# Mutating a nanobody against a RelE/StbE family toxin

The target is a type II toxin-antitoxin system mRNA interferase toxin of the RelE/StbE family, from Epsilonproteobacteria.

Target sequence: MLDIAIHKTFTKDVKKAKLNPTNSAKLFMYISLLLNGEELPSQSKDHDLTGTYQDTREFHISGDLLVVYRIEENTLELLRLGTHSQLFK

Starting nanobody, numbered sequentially along the chain: QLQLVESGGGLVQAGGSMRLSCAASGTLDIPRMGWHRQAPGKQRELVARIIEENIRYDDSVKGRFTISRDNTKNTVYLQMNSLKVEDTAVYYCAATTYELSGGEVIFTDYWGQGTQVTVSS

A model of the two together, with the target as the first chain:
Amino acid sequence: MLDIAIHKTFTKDVKKAKLNPTNSAKLFMYISLLLNGEELPSQSKDHDLTGTYQDTREFHISGDLLVVYRIEENTLELLRLGTHSQLFK
Amino acid sequence: QLQLVESGGGLVQAGGSMRLSCAASGTLDIPRMGWHRQAPGKQRELVARIIEENIRYDDSVKGRFTISRDNTKNTVYLQMNSLKVEDTAVYYCAATTYELSGGEVIFTDYWGQGTQVTVSS
């Protein structure tokens, strides 16, 4: 099972997002799957962000709400949470 | 730009202790800091690192070395106890920052110039 590192930016993003119970449950479920090295469900649209940085990926909690993460050195790093326009503007 | 300045290296007898320090200049928000080492003829290898509150050690130093961080000074420390001749290497401070730009996450690694640690038998 991977170690977890939660970046301060992710914590701030979660506070701003005020996730409803359904989205909170999806977030916990998807993090658990990643920590155990399991594939996310197809509806999460989990994919690589770029080819320039190793294992930087995103998955969707809902249609436009996503999580940016990286796996490196046996550690799941949670970087950001928000809409694509909020995060990549 | 981020600059890393190591200090604290030198010569020590086997079984001894030494503390390395690395101060980062610039902004105070550096999510990842740590230490790598390189012995002559070998590849640079991870010794220890901190990502936020997550700490990882190489197995060869676990129980003997302790990494810690003072976020108010943006400084990372490596306390090295029970030193062995095999610990002889140049020790490099490392830091990683990231930013989101143009639909990408960009990580930038910064390295210190290194400090020699020599453990004599």

All structures and binding outcomes here are computed predictions, not measurements.

## F107R

F107R, placed in the starting design, shifts predicted binding favorably. In the binder's CDR3 loop, Phe107 rests against target Tyr53 and Arg70. Arginine keeps the packing and backbone hydrogen bond with Tyr53 and adds a salt bridge to target Glu72, which probably outweighs sitting near the like-charged Arg70. Binder Tyr98 also switches its hydrogen bond from target Thr9 to Arg70. This variant becomes the reference, the design on which further mutations are made.

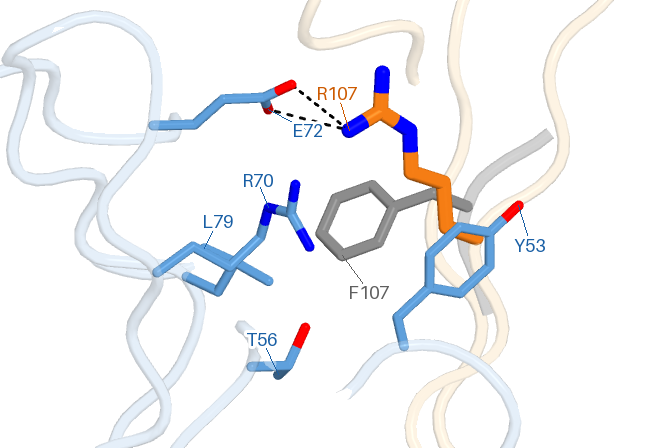
F107R, with the old side chain in gray, the new one in orange, and target residues including Tyr53, Arg70 and Glu72 in blue. These views use one predicted model apiece and draw its polar contacts as dashes; the discussion ignores those that don't recur across predictions.

## T108N

T108N gives essentially no change in predicted binding. Neither threonine nor asparagine makes a lasting contact with the target from this CDR3 position, so exchanging these small polar side chains apparently has little to act on. The reference keeps Thr108.

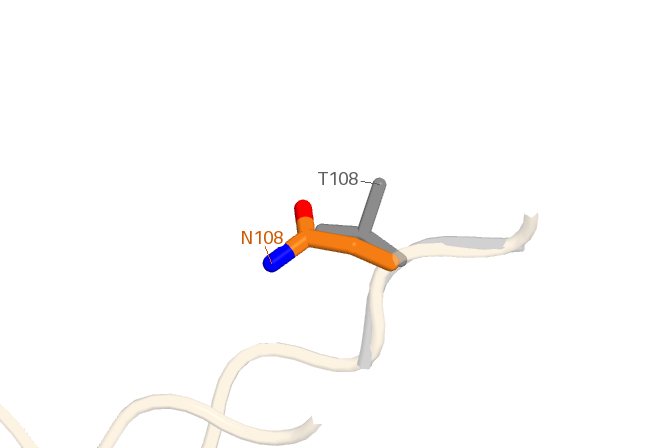
T108N, with no target residue near enough to be drawn.

## Y98G

In terms of predicted binding, Y98G is a step backward from the reference. Tyr98, in CDR3, lies against target His7, Arg70 and Leu79 and hydrogen-bonds to Arg70. Glycine has no side chain to replace those contacts, and binder Leu100 and Val105 also lose touch with target Phe88 and Leu49, respectively. The ring may therefore support the loop as well as cover target surface. Tyr98 stays.

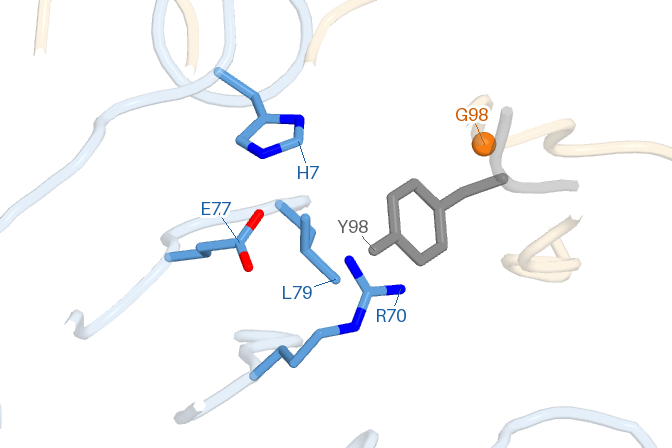
Y98G beside target His7, Arg70, Glu77 and Leu79.

## Y98F+G102R+R107H

Y98F+G102R+R107H, compared with the reference, is predicted to reduce affinity. Binder Phe98 still meets target His7 and Leu79 but lacks the hydroxyl that bonded to Arg70. Binder His107 gains a hydrogen bond to target Arg70 while giving up the Glu72 salt bridge and the backbone bond to Tyr53. Binder Arg102 only grazes target Phe88 and Lys89. The lost polar contacts could explain the decline, but this variant cannot single out one mutation. The reference is unchanged.

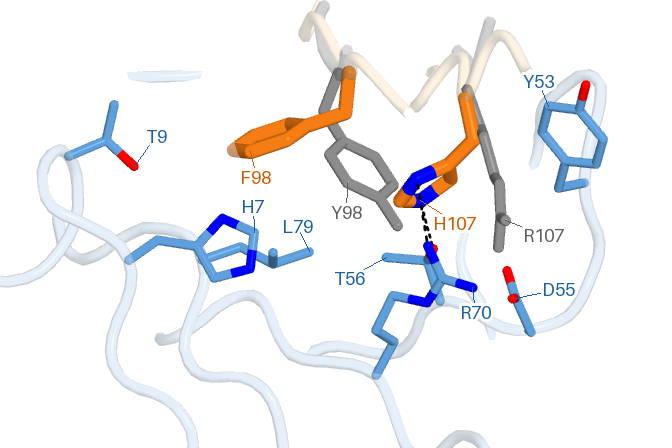
R107H and Y98F among target residues including His7, Tyr53, Arg70 and Leu79.

## R49Q

The R49Q variant is expected to leave the nanobody much less able to bind. Arg49, in CDR2, forms a salt bridge with target Glu73 and a hydrogen bond with Thr75. The shorter, neutral glutamine manages only a hydrogen bond to Glu73. Binder Arg32 picks up salt bridges to target Glu72 and Glu77 but also approaches the positive Arg70, a rearrangement that apparently fails to compensate. Arg49 is retained.

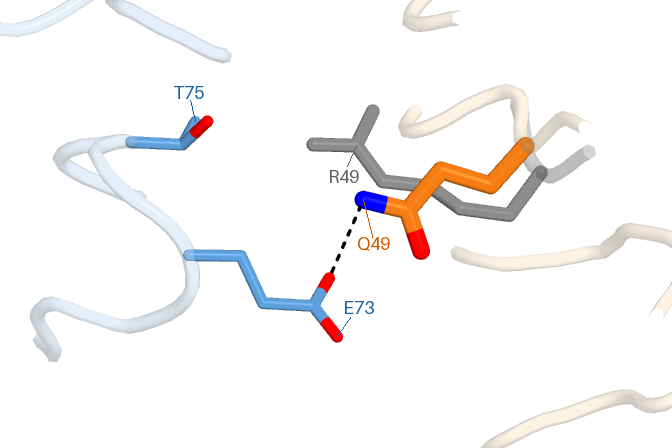
R49Q beside target Glu73 and Thr75.

## R49G

R49G, placed in the reference, shifts predicted binding sharply for the worse. The variant cannot be reliably positioned on the target, so its contacts are unknown. Together with R49Q, it suggests that this reference depends on arginine's reach or charge near target Glu73 and Thr75. The mutation is dropped.

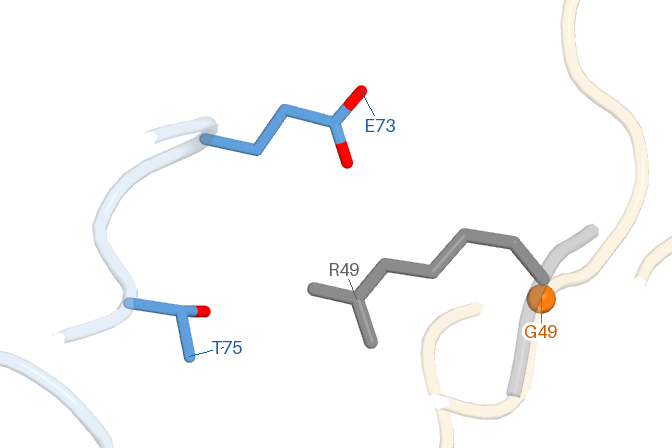
R49G with target Glu73 and Thr75.

## R32T+Y98F+R107H

R32T+Y98F+R107H gives a better predicted binder. In CDR1, Thr32 surrenders arginine's salt bridge to target Glu73 and merely brushes His7. Binder Phe98 sits against target His7, Leu79 and Arg80, while binder His107 contacts target Tyr53 and makes a backbone hydrogen bond to Thr52.

The changes spread: binder Arg56 takes over from Arg49 in pairing with target Glu73, and binder Val105 gains a backbone-to-backbone hydrogen bond with target Thr50. Y98F and R107H fared worse alongside G102R, so their accompanying mutation evidently matters. All three mutations enter the new reference.

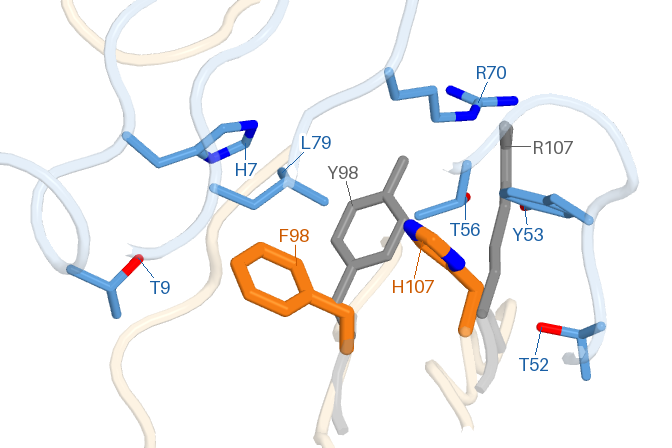
Y98F and R107H among target residues including His7, Thr52, Tyr53 and Leu79.

## G103Y

For predicted binding, G103Y is a large step backward from the reference. Gly103, in CDR3, lightly touches target Leu49, Thr50, His84 and Phe88. Tyrosine settles against His84, but binder Val105 loses its backbone hydrogen bonds to target Thr50 and Thr52. Glycine's small size and flexibility probably let the loop lie close enough for the two backbones to pair. Gly103 stays.

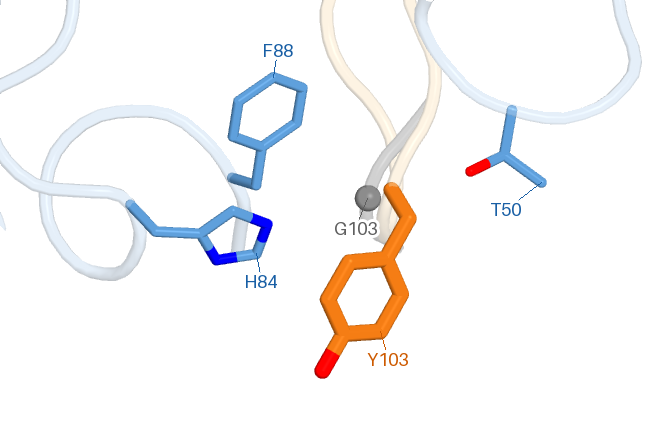
G103Y beside target Thr50, His84 and Phe88.

## I51L+F98I+L100I

I51L+F98I+L100I is predicted to reduce affinity greatly relative to the reference. Before mutation, binder Ile51 contacts target Ala5, His7 and Glu77; binder Phe98 contacts target His7, Leu79 and Arg80; and binder Leu100 contacts target Arg80, Leu87 and Phe88. The variant yields no trustworthy complex to inspect. All three replacements remain hydrophobic, which suggests that shape matters at one or more of these sites. None is kept.

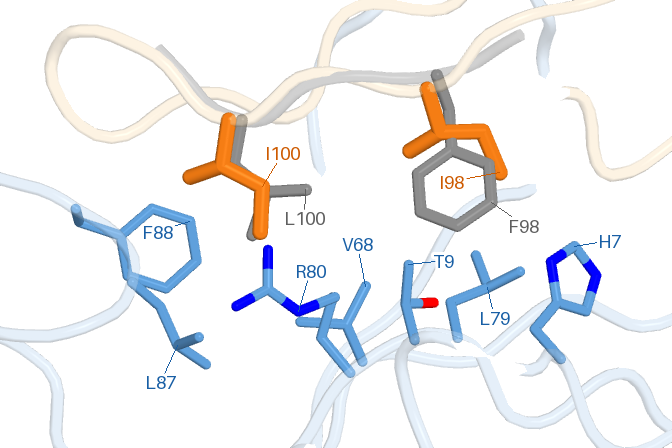
L100I and F98I among target residues including His7, Leu79, Leu87 and Phe88.

## F98H

The F98H variant is expected to be far less able to bind. No dependable binding arrangement emerges, so the explanation rests on chemistry. Histidine keeps a flat ring but is smaller and more polar than phenylalanine, and may be poorly suited to the surface formed by target His7, Leu79 and Arg80. The reference keeps Phe98.

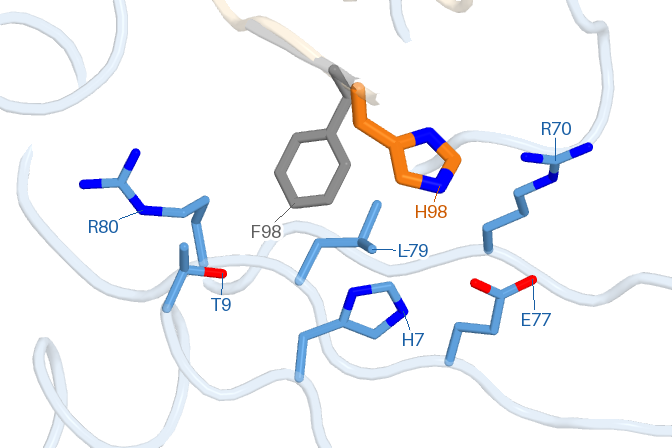
F98H near target residues including His7, Leu79 and Arg80.

## I51L

I51L alone, placed in the reference, shifts predicted binding very unfavorably. The model cannot place this variant with confidence. Leucine has the same atoms as isoleucine but branches one carbon farther from the backbone, which may spoil the fit of CDR2 against target Ala5, His7 and Glu77. This mutation could account for the result of I51L+F98I+L100I, though that does not make the other two harmless. Ile51 stays.

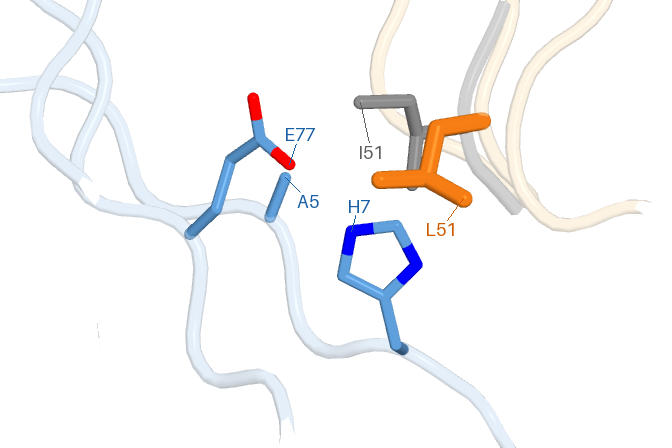
I51L, laid onto the reference's pose, beside target Ala5, His7 and Glu77.

## G102R

G102R gives a better predicted binder and becomes the reference. Like glycine, arginine only skims target Phe88, so its own contacts do not explain the gain. The effect may be indirect: binder Thr96 and Phe98 now meet target Tyr53, and binder Glu104 meets target Gly51, although binder Asp109 loses a hydrogen bond to Tyr53.

This design differs from the unsuccessful Y98F+G102R+R107H variant only at binder position 32. In this background, then, the predictions favor threonine over arginine there.

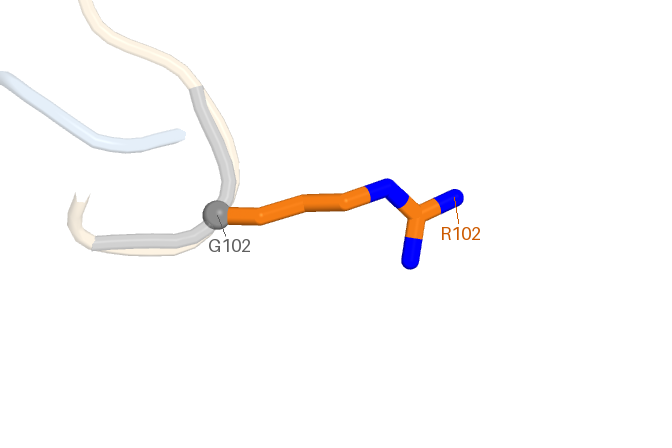
G102R, with no target residue close enough to be shown.

## D29S

In terms of predicted binding, D29S is a major step backward from the reference. Asp29, in CDR1, forms a salt bridge with target Lys12, whereas neutral serine finds no stable partner. Binder Thr96 and Phe98 also come away from target Tyr53, and new contacts elsewhere do not make up the difference. The charge pair plausibly anchors this side of the interface. Asp29 is retained.

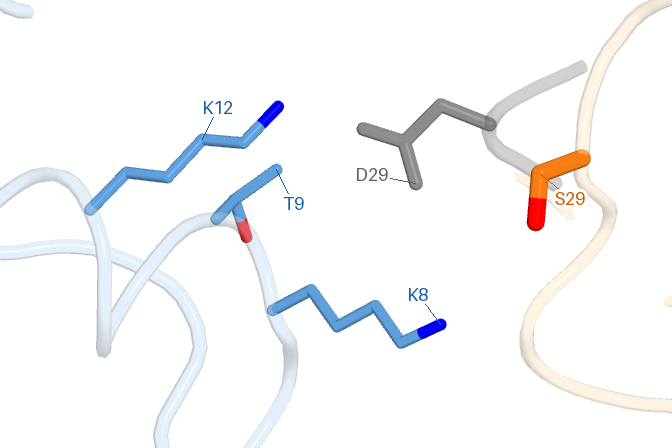
D29S beside target Lys8, Thr9 and Lys12.

## F98Y

F98Y, compared with the reference, is predicted to roughly preserve affinity. Tyrosine keeps the contacts with target His7, Tyr53 and Leu79, loses that with Arg80, and adds hydrogen bonds to His7 and Thr9. Added hydrogen bonds need not help, since polar groups must give up water to form them, and the terms may cancel here. Phe98 remains.

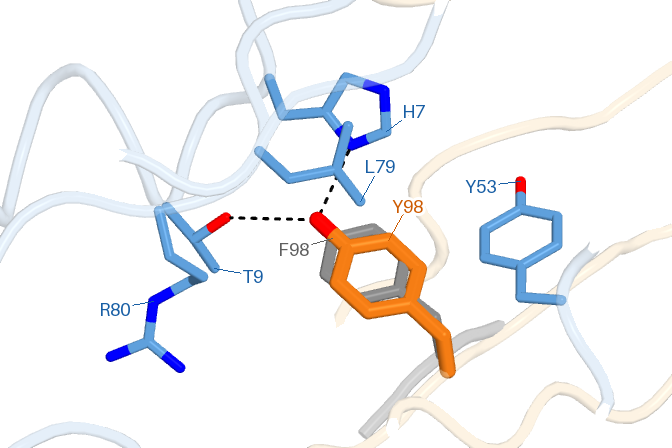
F98Y among target His7, Thr9, Tyr53, Leu79 and Arg80.

## T32L+N54M+R102F

The T32L+N54M+R102F variant is expected to be much less able to bind. Binder Thr32 and Arg102 have only glancing contacts, but Asn54, in CDR2, hydrogen-bonds to the backbone of target Ile4 and rests against Ala5. Methionine's side chain cannot donate such a bond, making it one suspect. With three simultaneous mutations and no credible complex, however, the cause is unresolved. The reference stands.

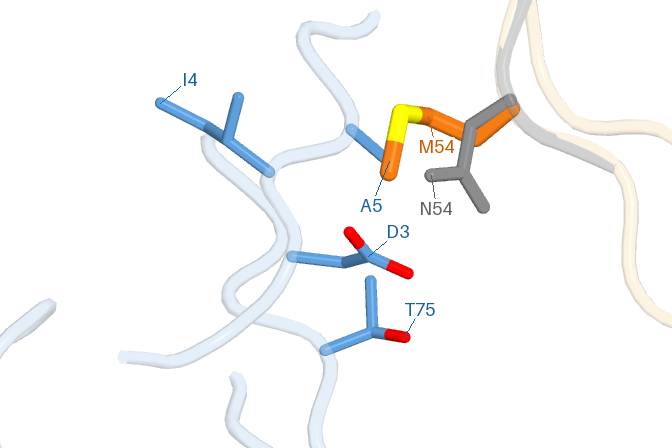
N54M, laid onto the reference's pose, beside target Asp3, Ile4, Ala5 and Thr75.

## N54G

N54G, placed in the reference, shifts predicted binding steeply downward. How this variant would sit on the target is uncertain. Glycine removes the side chain that meets the target strand at Ile4 and Ala5, and it may also loosen CDR2; either effect could contribute. Asn54 stays.

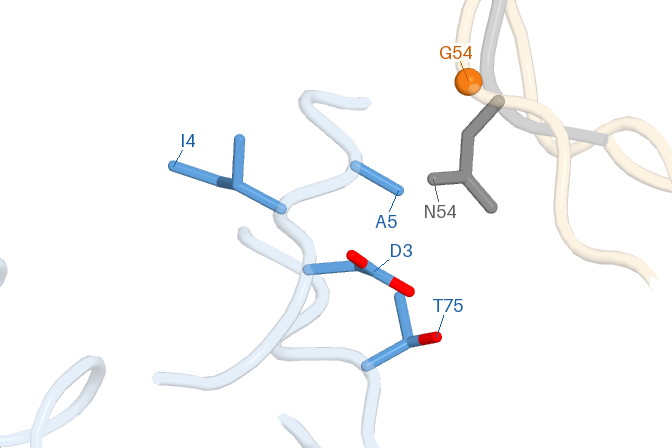
N54G beside target Asp3, Ile4, Ala5 and Thr75.

## H107F

H107F, a return to the starting residue, gives a worse predicted binder. His107 hydrogen-bonds with target Thr52 through both backbone and side chain, and nestles against Thr52 and Tyr53. Phenylalanine lies against target Arg70 instead, and binder Thr96 and Phe98 lose contact with Tyr53. As with F107R, a side chain capable of polar interactions seems to suit this site better than a plain hydrocarbon ring. His107 is kept.

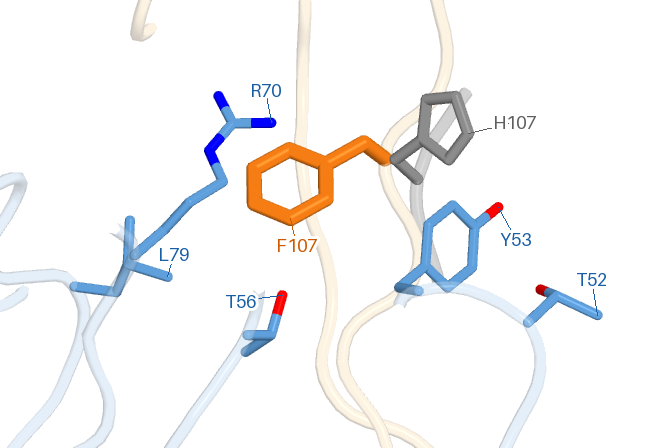
H107F among target residues including Thr52, Tyr53 and Arg70.

## E52W+N54F+F98I

In predicted binding, E52W+N54F+F98I falls far behind the reference. It puts bulky rings where binder Glu52 meets target His7 and Lys8 and where binder Asn54 bonds to target Ile4, while removing the ring at binder position 98. Crowding, a lost hydrogen bond and poorer packing are all plausible, but there is no reliable structure to distinguish them. The mutations are discarded.

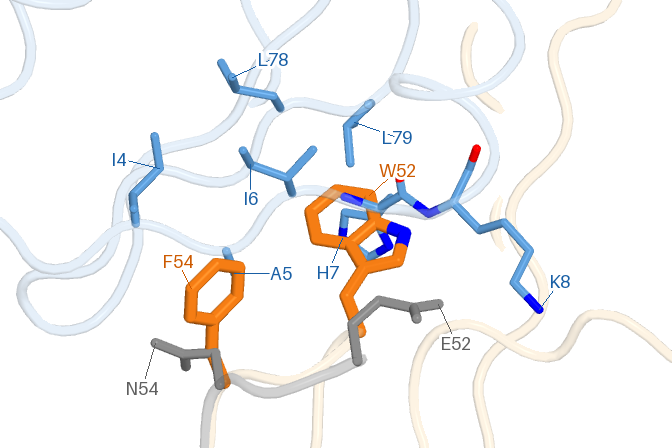
E52W and N54F, laid onto the reference's pose, near target residues including Ile4, Ala5, His7 and Lys8.

## The resulting design

The best design carries R32T+Y98F+G102R+F107H relative to the start. It is predicted to bind far better than the starting nanobody, with moderate confidence in the modelled interface.

Final sequence: QLQLVESGGGLVQAGGSMRLSCAASGTLDIPTMGWHRQAPGKQRELVARIIEENIRYDDSVKGRFTISRDNTKNTVYLQMNSLKVEDTAVYYCAATTFELSRGEVIHTDYWGQGTQVTVSS

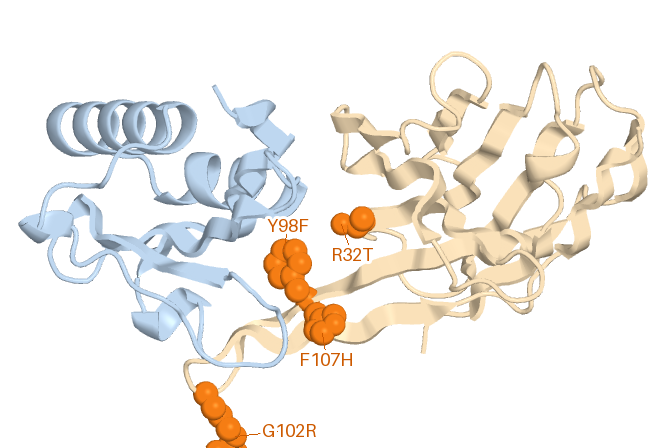
The final complex, with the target in pale blue, the binder in pale orange, and side chains that differ from the start as orange spheres.

## What this target wants from a binder

In CDR3, the predictions favor phenylalanine or tyrosine at 98, against target His7, Tyr53 and Leu79, and histidine at 107, hydrogen-bonded to target Thr52. Binder Val105 pairs its backbone with target Thr50, Thr52 and Tyr53, an arrangement that glycine at 103 appears to permit. Binder Leu100 covers target Leu87 and Phe88, though it is never tested alone.

In the other loops, they favor a negative Asp29 opposite target Lys12, the particular branching of Ile51 against target Ala5 and His7, and the amide of Asn54 at the backbone of target Ile4. Binder Arg49 is best retained, although it is tested only in an earlier reference. Binder Thr32 and Arg102 are favored despite little direct contact.

The predictions argue against glycine or histidine at 98, tyrosine at 103, phenylalanine at 107, removing the charge at 29 or the side chain at 54, and even the seemingly mild exchange of isoleucine for leucine at 51.